# Reshaping a Nanobody Interface Against a RelE/ParE Family Toxin

The starting design was a 112-residue nanobody (VHH) directed at a type II toxin-antitoxin system RelE/ParE family toxin from Streptomycetaceae. The target sequence may represent one domain of that protein.

Target: MYALKYDATIAAVWDSLPPSVSARLSDVLASACTDPFTVTVPYGEDDGIMRMLVLDEVLVVIYLGHQTKTLHIYQIDYLG

Starting nanobody: EVQLVESGGGLVQAGGSLRLSCVASGIDVSKTLIAWYRQPPGNERDWVATIFRSYINYADSVKGRFTVSRDNAKNTLYLQMNSLEPEDTATYYCWDANRNIWGQGTLVTVSS

Backbone model:
Amino acid sequence: MYALKYDATIAAVWDSLPPSVSARLSDVLASACTDPFTVTVPYGEDDGIMRMLVLDEVLVVIYLGHQTKTLHIYQIDYLG
Amino acid sequence: EVQLVESGGGLVQAGGSLRLSCVASGIDVSKTLIAWYRQPPGNERDWVATIFRSYINYADSVKGRFTVSRDNAKNTLYLQMNSLEPEDTATYYCWDANRNIWGQGTLVTVSS
């Protein structure tokens, strides 16, 4: 199980989302922390590190630290 | 209510071409991340390509040979497969990862 990591900039974006979108994002990120590869696709090269997922009107780019068992949110874009 | 239906698979000789279709209902393909995967006989599913809005990405093994495109009016995705090799033999699926919805698949067989 991966530990979710993100900085204050990402937290601010997350907090600015509509509440229903924010709640769904929390659910999908929990799933990604359990099994990152079942809910994401490669972002850029298929290197097992940079991954992307889309939830309705939100695009999230993450990167995985396999040795540290960490999932870092690199980017959240609200598209809607 | 969300459905993805692949079609266009068949038997083709090495070096040949096929175009696969993925017809979607219950979602808007212009706003949804859809990925193509393939499952070779007796193997796990492998990622082939992703399309989301203007973002398009391909697996290294198909880059330069496969092209994904979208027709928003028909709510349909296409996978143009050129220069086919026997290693491309697989059942091809489209996938909505957010909803974890798979199509039924379409079989592509490439003979040498």
């Amino acid at each position: 199980m991966y530990a979710l990591k993100y900085d204050a900039t990402i937290a601010a974006v997350w907090d600015s989302l509509p509440p229903s979108v924010s709640a769904r994002l929390s659910d999908v990120l929990a799933s990604a922390c359990t099994d990152p590869f079942t809910v994401t696709v490669p972002y850029g090269e298929d290197d097992g590190i940079m991954r992307m997922l889309v939830l309705d009107e939100v695009l999230v780019v993450i990167y995985l630290g396999h040795q540290t068992k960490t999932l870092h949110i690199y980017q959240i874009d609200y598209l809607g | 209510e969300v459905q993805l239906v692949e079609s266009g698979g068949g038997l083709v000789q090495a070096g040949g071409s096929l175009r696969l279709s993925c017809v979607a209902s219950g979602i808007d393909v212009s706003k949804t991340l859809i990925a193509w995967y393939r499952q070779p006989p007796g193997n796990e599913r492998d990622w082939v390509a992703t399309i989301f809005r203007s973002y398009i990405n391909y697996a290294d093994s198909v880059k330069g040979r496969f092209t994904v495109s979208r027709d928003n009016a028909k709510n349909t995705l296409y996978l143009q497969m050129n220069s086919l090799e026997p290693e491309d033999t697989a059942t091809y699926y489209c996938w909505d990862a957010n909803r974890n919805i798979w199509g039924q698949g379409t079989l592509v067989t490439v003979s040498s």

All structures and binding outcomes described here were computed, not measured. Residues are numbered sequentially along each chain, without an antibody numbering scheme.

The nanobody sat across a largely hydrophobic surface bordered by acidic loops. Its CDR1 residue Leu33 lay against target Val41 and Val54, and framework Trp47 against target Pro42 and Asp46. In CDR2, Phe52 and Arg53 met target Leu79, while Tyr55 and Asn57 hydrogen-bonded to the backbone of target Gly44. In CDR3, Trp95 and Asn98 touched target valines, and Arg99 formed a salt bridge with target Asp56.

Each variant was made from the baseline, the leading design at that point, and compared with it.

## CDR3 and the target's valine patch

The first variant combined Lys31→Arg with Trp95→Ser. Lys31 had only grazed target Asp56, whereas Trp95 had rested on target Thr38, Val39 and Val41. Predicted affinity was higher, and both mutations entered the baseline. Arg31 still just brushed Asp56, and Ser95 made no lasting contact. Nanobody Asn98 gained a hydrogen bond to the backbone of target Val54, while Tyr55 lost contact with target Tyr43. Removing the bulky indole may have let CDR3 settle closer, although the two mutations were not tested separately.

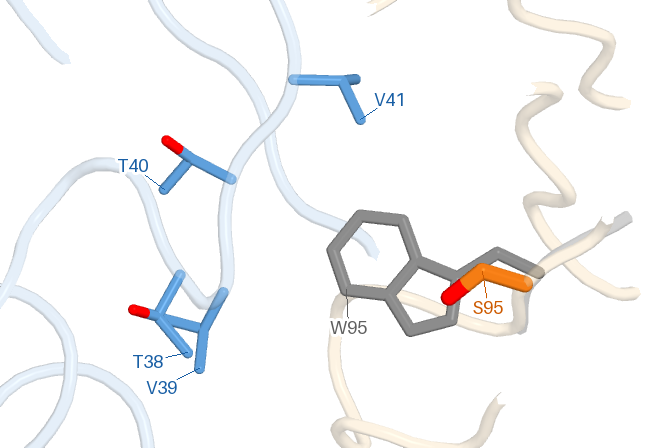
Trp95→Ser beside target Thr38, Val39, Thr40 and Val41, with the old side chain gray, the new one orange and target residues blue. Only one of the repeated predictions is pictured each time, with dashes for its possible hydrogen bonds; the text counts only contacts that most of the models share.

Ala97→Gln lengthened a side chain that had only skimmed target Thr38, Val39 and Val41. Predicted affinity was essentially unchanged, so the baseline stood. Gln97 hydrogen-bonded to the backbone of target Phe37 and Thr38 and lay along Val39, Thr40 and Val41. The cost of immobilizing and desolvating a flexible polar side chain may have offset these contacts.

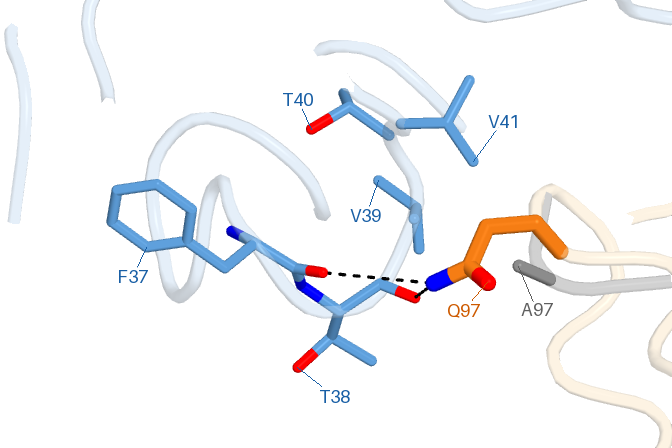
Ala97→Gln beside the target segment from Phe37 to Val41.

Asn98→Ala removed an amide that had hydrogen-bonded to the backbone of target Val39 and Val54 and touched Leu53 and Val54. This variant was expected to be a stronger binder and became the baseline. Ala98 made only glancing contact with target Val28, Val39, Leu53 and Val54, but nanobody Trp47 now reached target Val41, and Arg99 reached Leu55. A methyl group probably suited these greasy surroundings better than an amide, even a hydrogen-bonded one.

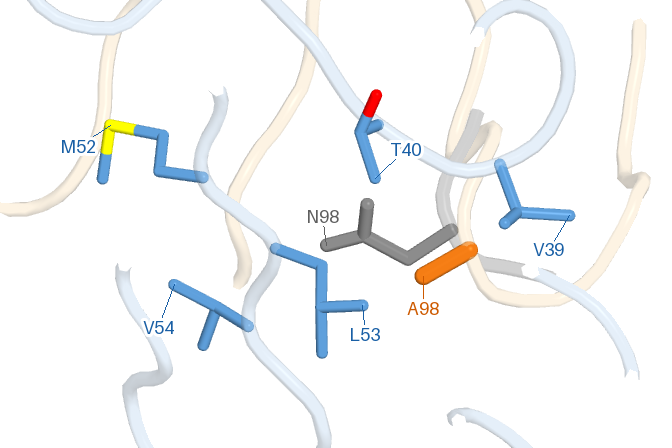
Asn98→Ala among target Val39, Thr40, Met52, Leu53 and Val54.

The next variant paired Ser54→Asp with Ala97→Gln. Nanobody Ser54 had no persistent partner, and Ala97 now rested on target Val39. Predicted affinity rose, and both mutations were carried forward. Gln97 again bonded to the backbone of target Phe37 and Thr38 and lay along Val39 to Val41. Asp54 stayed clear of the target, but its neighbor Arg53 gained a salt bridge with target Glu57, while Trp47 lost Val41. Asp54 may have helped orient Arg53, or Gln97 may have become useful beside Ala98; the paired change could not distinguish these possibilities.

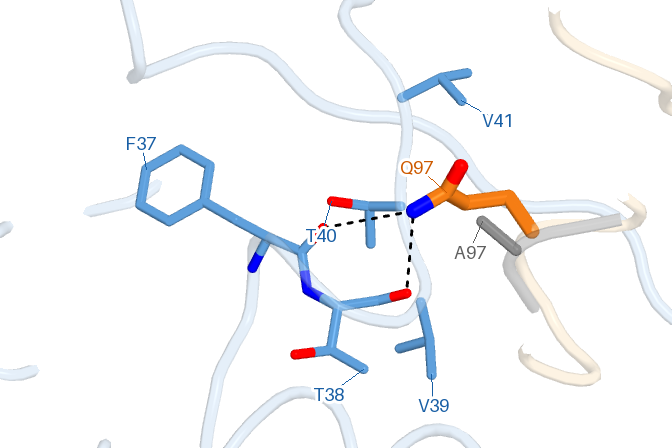
Ala97→Gln beside target Phe37, Thr38, Val39, Thr40 and Val41.

## The acidic loops and the neighboring hydrophobic surface

Arg31→Tyr was tested with Tyr55→Gly. In this baseline Arg31 formed a salt bridge with target Glu57, while Tyr55 bonded to the backbone of target Gly44 and leaned on Met52. Predicted affinity was far lower, and the pair was discarded. No reliable binding geometry emerged. Losing a charge pair at one edge of the interface and an aromatic anchor at another was a plausible cause, but either loss could have dominated.

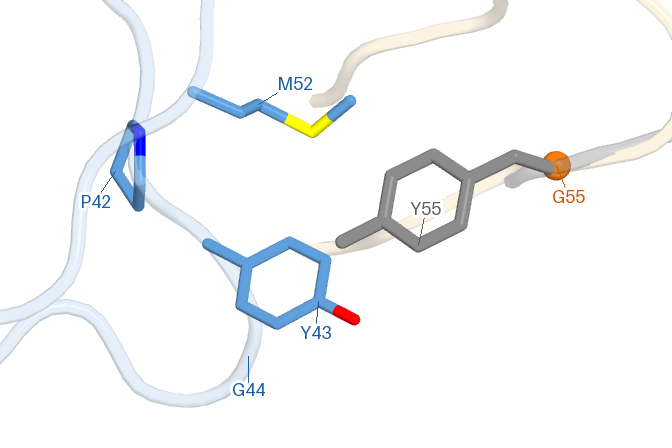
Tyr55→Gly near target Pro42, Tyr43, Gly44 and Met52, with the variant laid onto the baseline pose.

Ala98→Lys replaced a methyl group that sat against target Leu55. The variant was expected to be a much weaker binder, and alanine was retained. The complex could not be modeled with confidence. A long, charged side chain probably could not fit this hydrophobic site, despite the acidic target residues nearby.

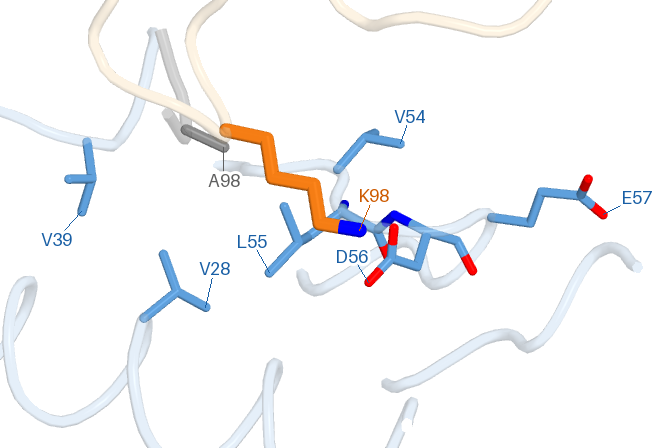
Ala98→Lys near target Val28, Val39, Val54, Leu55, Asp56 and Glu57, with the variant superimposed on the baseline pose.

Arg31→Ser and Leu33→Arg altered CDR1 together. Arg31 had paired with target Glu57, and Leu33 had nestled among target Val41, Met52 and Val54. Predicted affinity dropped sharply, and neither mutation was kept. The nanobody adopted a different pose, in which Ser31 had no regular partner. Arg33 formed a salt bridge with target Asp47, bonded to the backbone of Tyr43 and Glu45, and touched Met50. The hydrophobic patch may have excluded the new charge, though the loss of Arg31 could also have contributed.

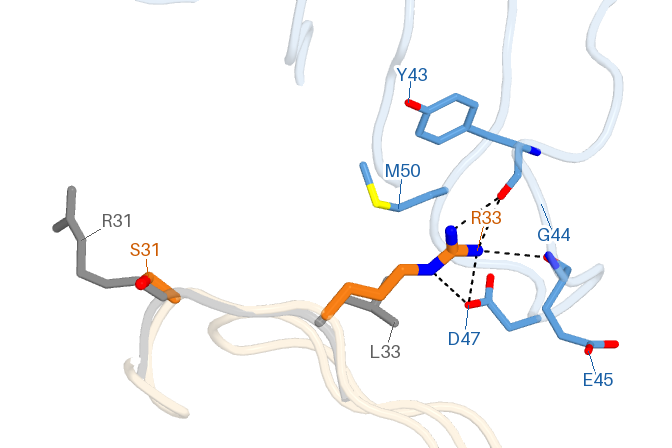
Leu33→Arg and Arg31→Ser with target Tyr43, Gly44, Glu45, Asp47 and Met50, the old nanobody laid onto the new pose.

Asn100→Lys changed a CDR3 residue that had rested against target Thr38. A much weaker binder was predicted, leaving the baseline in place. The variant had no well-defined placement on the target. The modest original contact did not explain so large an effect, although lysine's length or charge may have been hard to accommodate.

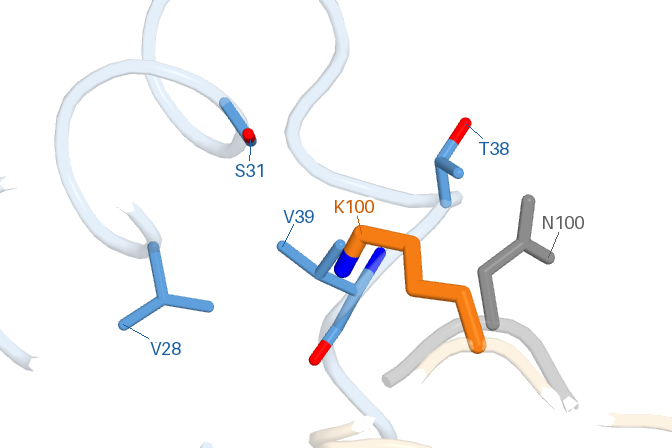
Asn100→Lys near target Val28, Ser31, Thr38 and Val39, with the variant overlaid on the baseline pose.

Ala98→Ser added a hydroxyl to the side chain adjoining target Leu55. Predicted affinity was lower, so Ala98 stayed. Ser98 hydrogen-bonded to the backbone of target Val54, as asparagine once had, and lost the Leu55 contact. With asparagine, lysine and serine all faring worse than alanine, this position appeared to prefer a small nonpolar group to a hydrogen-bond donor.

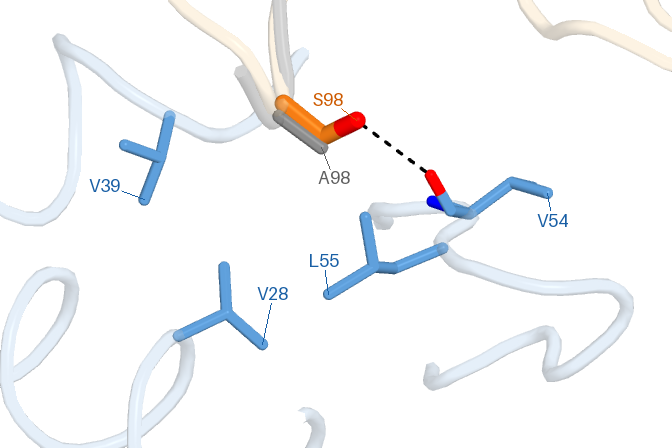
Ala98→Ser beside target Val28, Val39, Val54 and Leu55.

Arg31→Lys was combined with Phe52→Tyr. Arg31 had been paired with target Glu57, and nanobody Phe52 had covered target Val54, Leu59 and Leu79. Predicted affinity hardly moved, and the baseline was unchanged. Lys31 touched Glu57 without a salt bridge, while Tyr52 kept Val54 and Leu79 but lost Leu59. Preserving the positive charge and the aromatic ring was apparently sufficient, suggesting that this particular salt bridge was not essential.

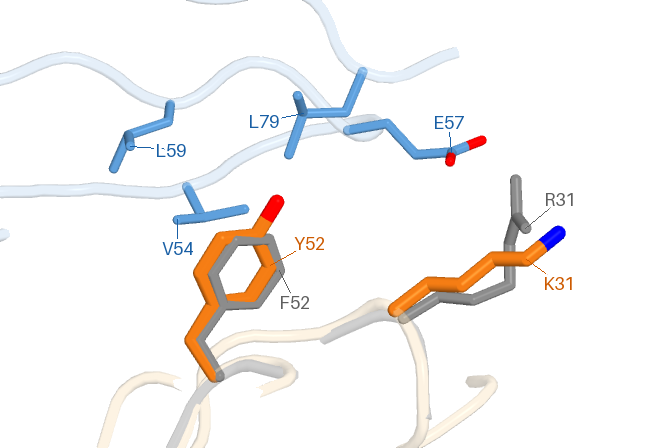
Phe52→Tyr and Arg31→Lys with target Val54, Glu57, Leu59 and Leu79.

Arg31→Met and Asn100→Thr replaced the partners of target Glu57 and Thr38, respectively. The pair gave far lower predicted affinity and was set aside. No dependable model of the complex resulted. Methionine offered length without a charge to complement Glu57, and the branched threonine may have strained CDR3, but their effects could not be separated.

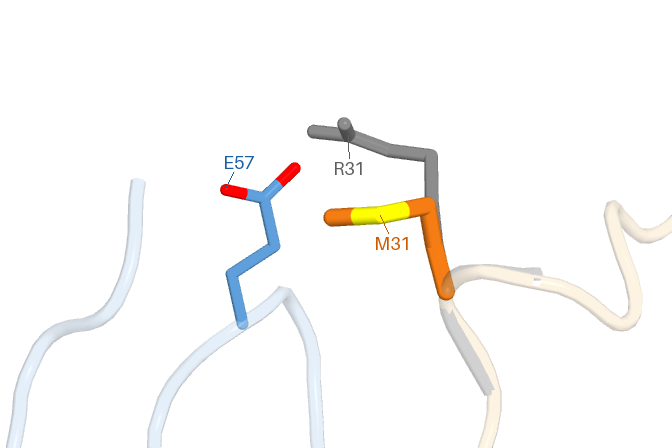
Arg31→Met next to target Glu57, with the variant placed on the baseline pose.

## The target's exposed backbone and the center of the interface

Tyr55→Leu accompanied Gln97→Tyr. Both original residues had hydrogen-bonded to target backbone: Tyr55 at Gly44, alongside Met52, and Gln97 at Phe37 and Thr38. This variant was expected to bind much more weakly and was not retained. Its position on the target was uncertain. Leucine could not reproduce the tyrosine's hydrogen bond, and a rigid ring at position 97 may have crowded the target segment that glutamine had followed.

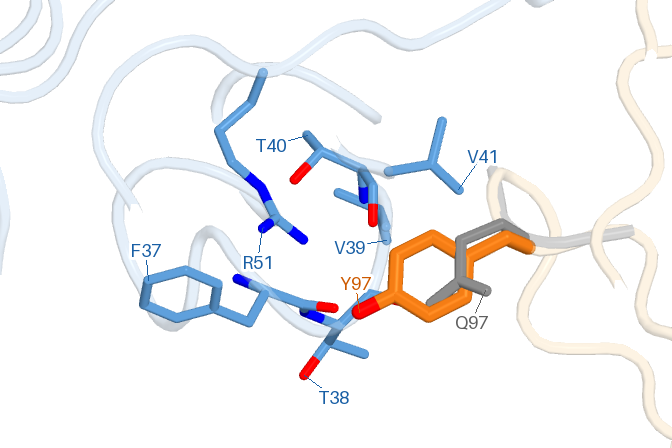
Gln97→Tyr near target Phe37 to Val41 and Arg51, with the variant laid onto the baseline pose.

Leu33→Thr shortened the side chain lying among target Val41, Met52 and Val54. Predicted affinity fell, and leucine remained. Thr33 kept Val54 and bonded to the backbone of target Leu55, but the surrounding contacts shifted. Nanobody Thr50 reached target Val41, Phe52 traded target Val54 for Met52, and Arg31 bonded to the backbone of target Gly80. Both Arg31 and Arg53 lost their salt bridges with Glu57. Leucine's nonpolar bulk therefore seemed both to fill the patch and to hold its neighbors in register.

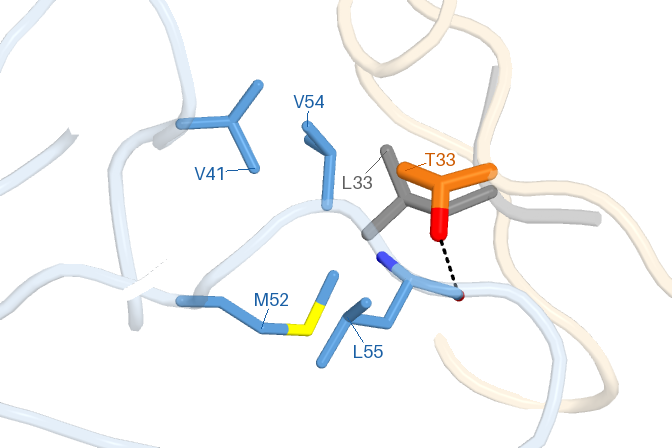
Leu33→Thr among target Val41, Met52, Val54 and Leu55.

Asn100→Gly removed the side chain that touched target Thr38. The variant was expected to bind about as well as the baseline, which was kept. Gly100 made no sustained contact, and Gln97 exchanged its packing along target Val39 to Val41 for a hydrogen bond to the Thr40 backbone. The asparagine contact thus seemed dispensable, and the earlier lysine had probably introduced something unfavorable.

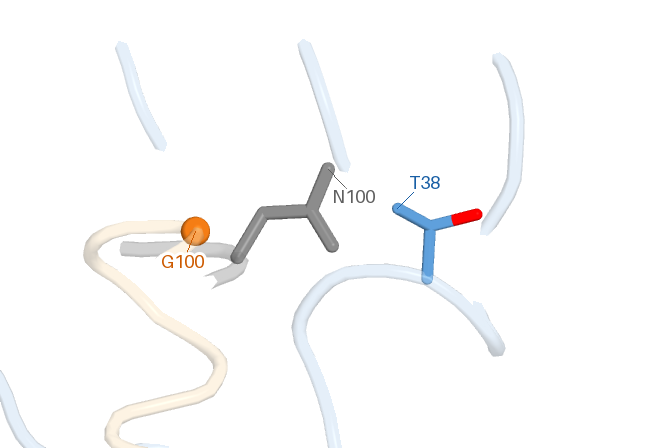
Asn100→Gly beside target Thr38.

Arg31→Asp and Gln97→Glu placed acids at the positions that had engaged target Glu57 and the backbone of Phe37 and Thr38. Predicted affinity was much lower, and neither was adopted. No convincing bound arrangement was found. Asp31 would be expected to repel Glu57, and ionized Glu97 could not donate hydrogen bonds to backbone carbonyls. Either might have accounted for the result.

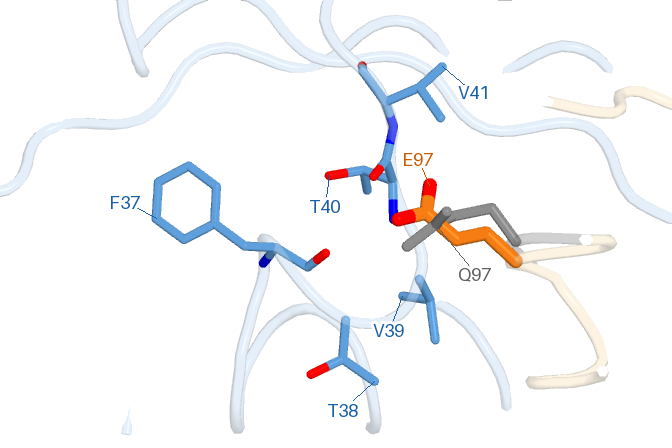
Gln97→Glu along target Phe37 to Val41, with the variant superimposed on the baseline pose.

Tyr55→Leu was also tried with Arg99→Leu. Tyr55 had engaged target Gly44 and Met52, while Arg99 had lain against target Leu55 and paired with Asp56. A far weaker binder was predicted, so the baseline held. The modeling did not settle on a credible pose. Leucines might have preserved some nonpolar contact, but they could supply neither the hydrogen bond nor the salt bridge, and the share of each loss was unresolved.

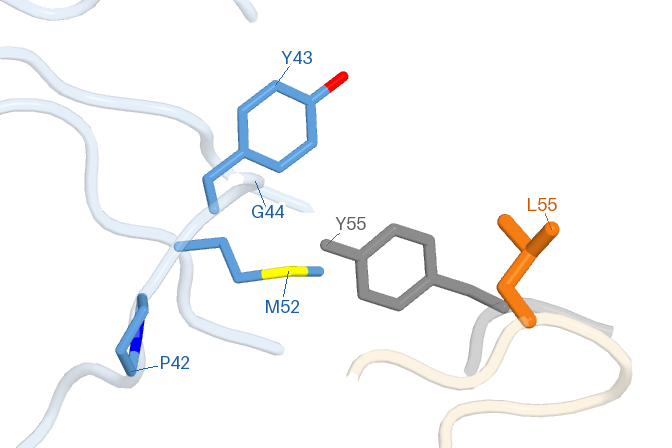
Tyr55→Leu near target Pro42, Tyr43, Gly44 and Met52, with the variant overlaid on the baseline pose.

## The complete interface

The best design overall was the fourth variant, carrying Lys31→Arg, Ser54→Asp, Trp95→Ser, Ala97→Gln and Asn98→Ala. Its predicted affinity was far higher than that of the starting nanobody, and its interface was modeled with confidence.

Final nanobody: EVQLVESGGGLVQAGGSLRLSCVASGIDVSRTLIAWYRQPPGNERDWVATIFRDYINYADSVKGRFTVSRDNAKNTLYLQMNSLEPEDTATYYCSDQARNIWGQGTLVTVSS

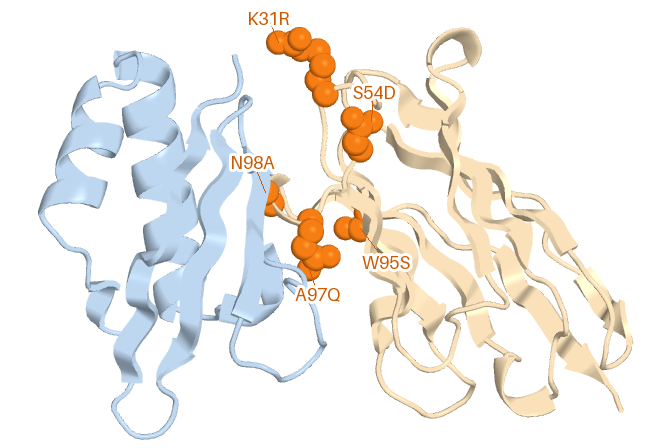
The final complex, with the target pale blue, the nanobody pale orange and the side chains that differ from the start as orange spheres.

The predictions favored a nonpolar center: nanobody Leu33 against target Val41, Met52 and Val54, an aromatic ring at position 52 reaching Leu79, and a small alanine at position 98 beside Leu55. Polar or charged residues at nanobody positions 33 and 98 were disfavored, even when they formed hydrogen bonds.

Around that center, the favored design set Arg31 and Arg53 against target Glu57, and Arg99 against Asp56. Tyr55, Asn57 and Gln97 bonded to exposed target backbone, and Trp47 covered target Pro42. Variants lacking Tyr55, Arg99 or a positive charge at position 31 all had much lower predicted affinity, though each also carried a second mutation. Serine at position 95 and aspartate at position 54 likewise arrived with partners, so their individual value remained uncertain. Position 100 tolerated asparagine or glycine but not lysine. Overall, the predictions favored a compact CDR3, a well-filled hydrophobic patch and positive charge directed toward the target's acidic rim.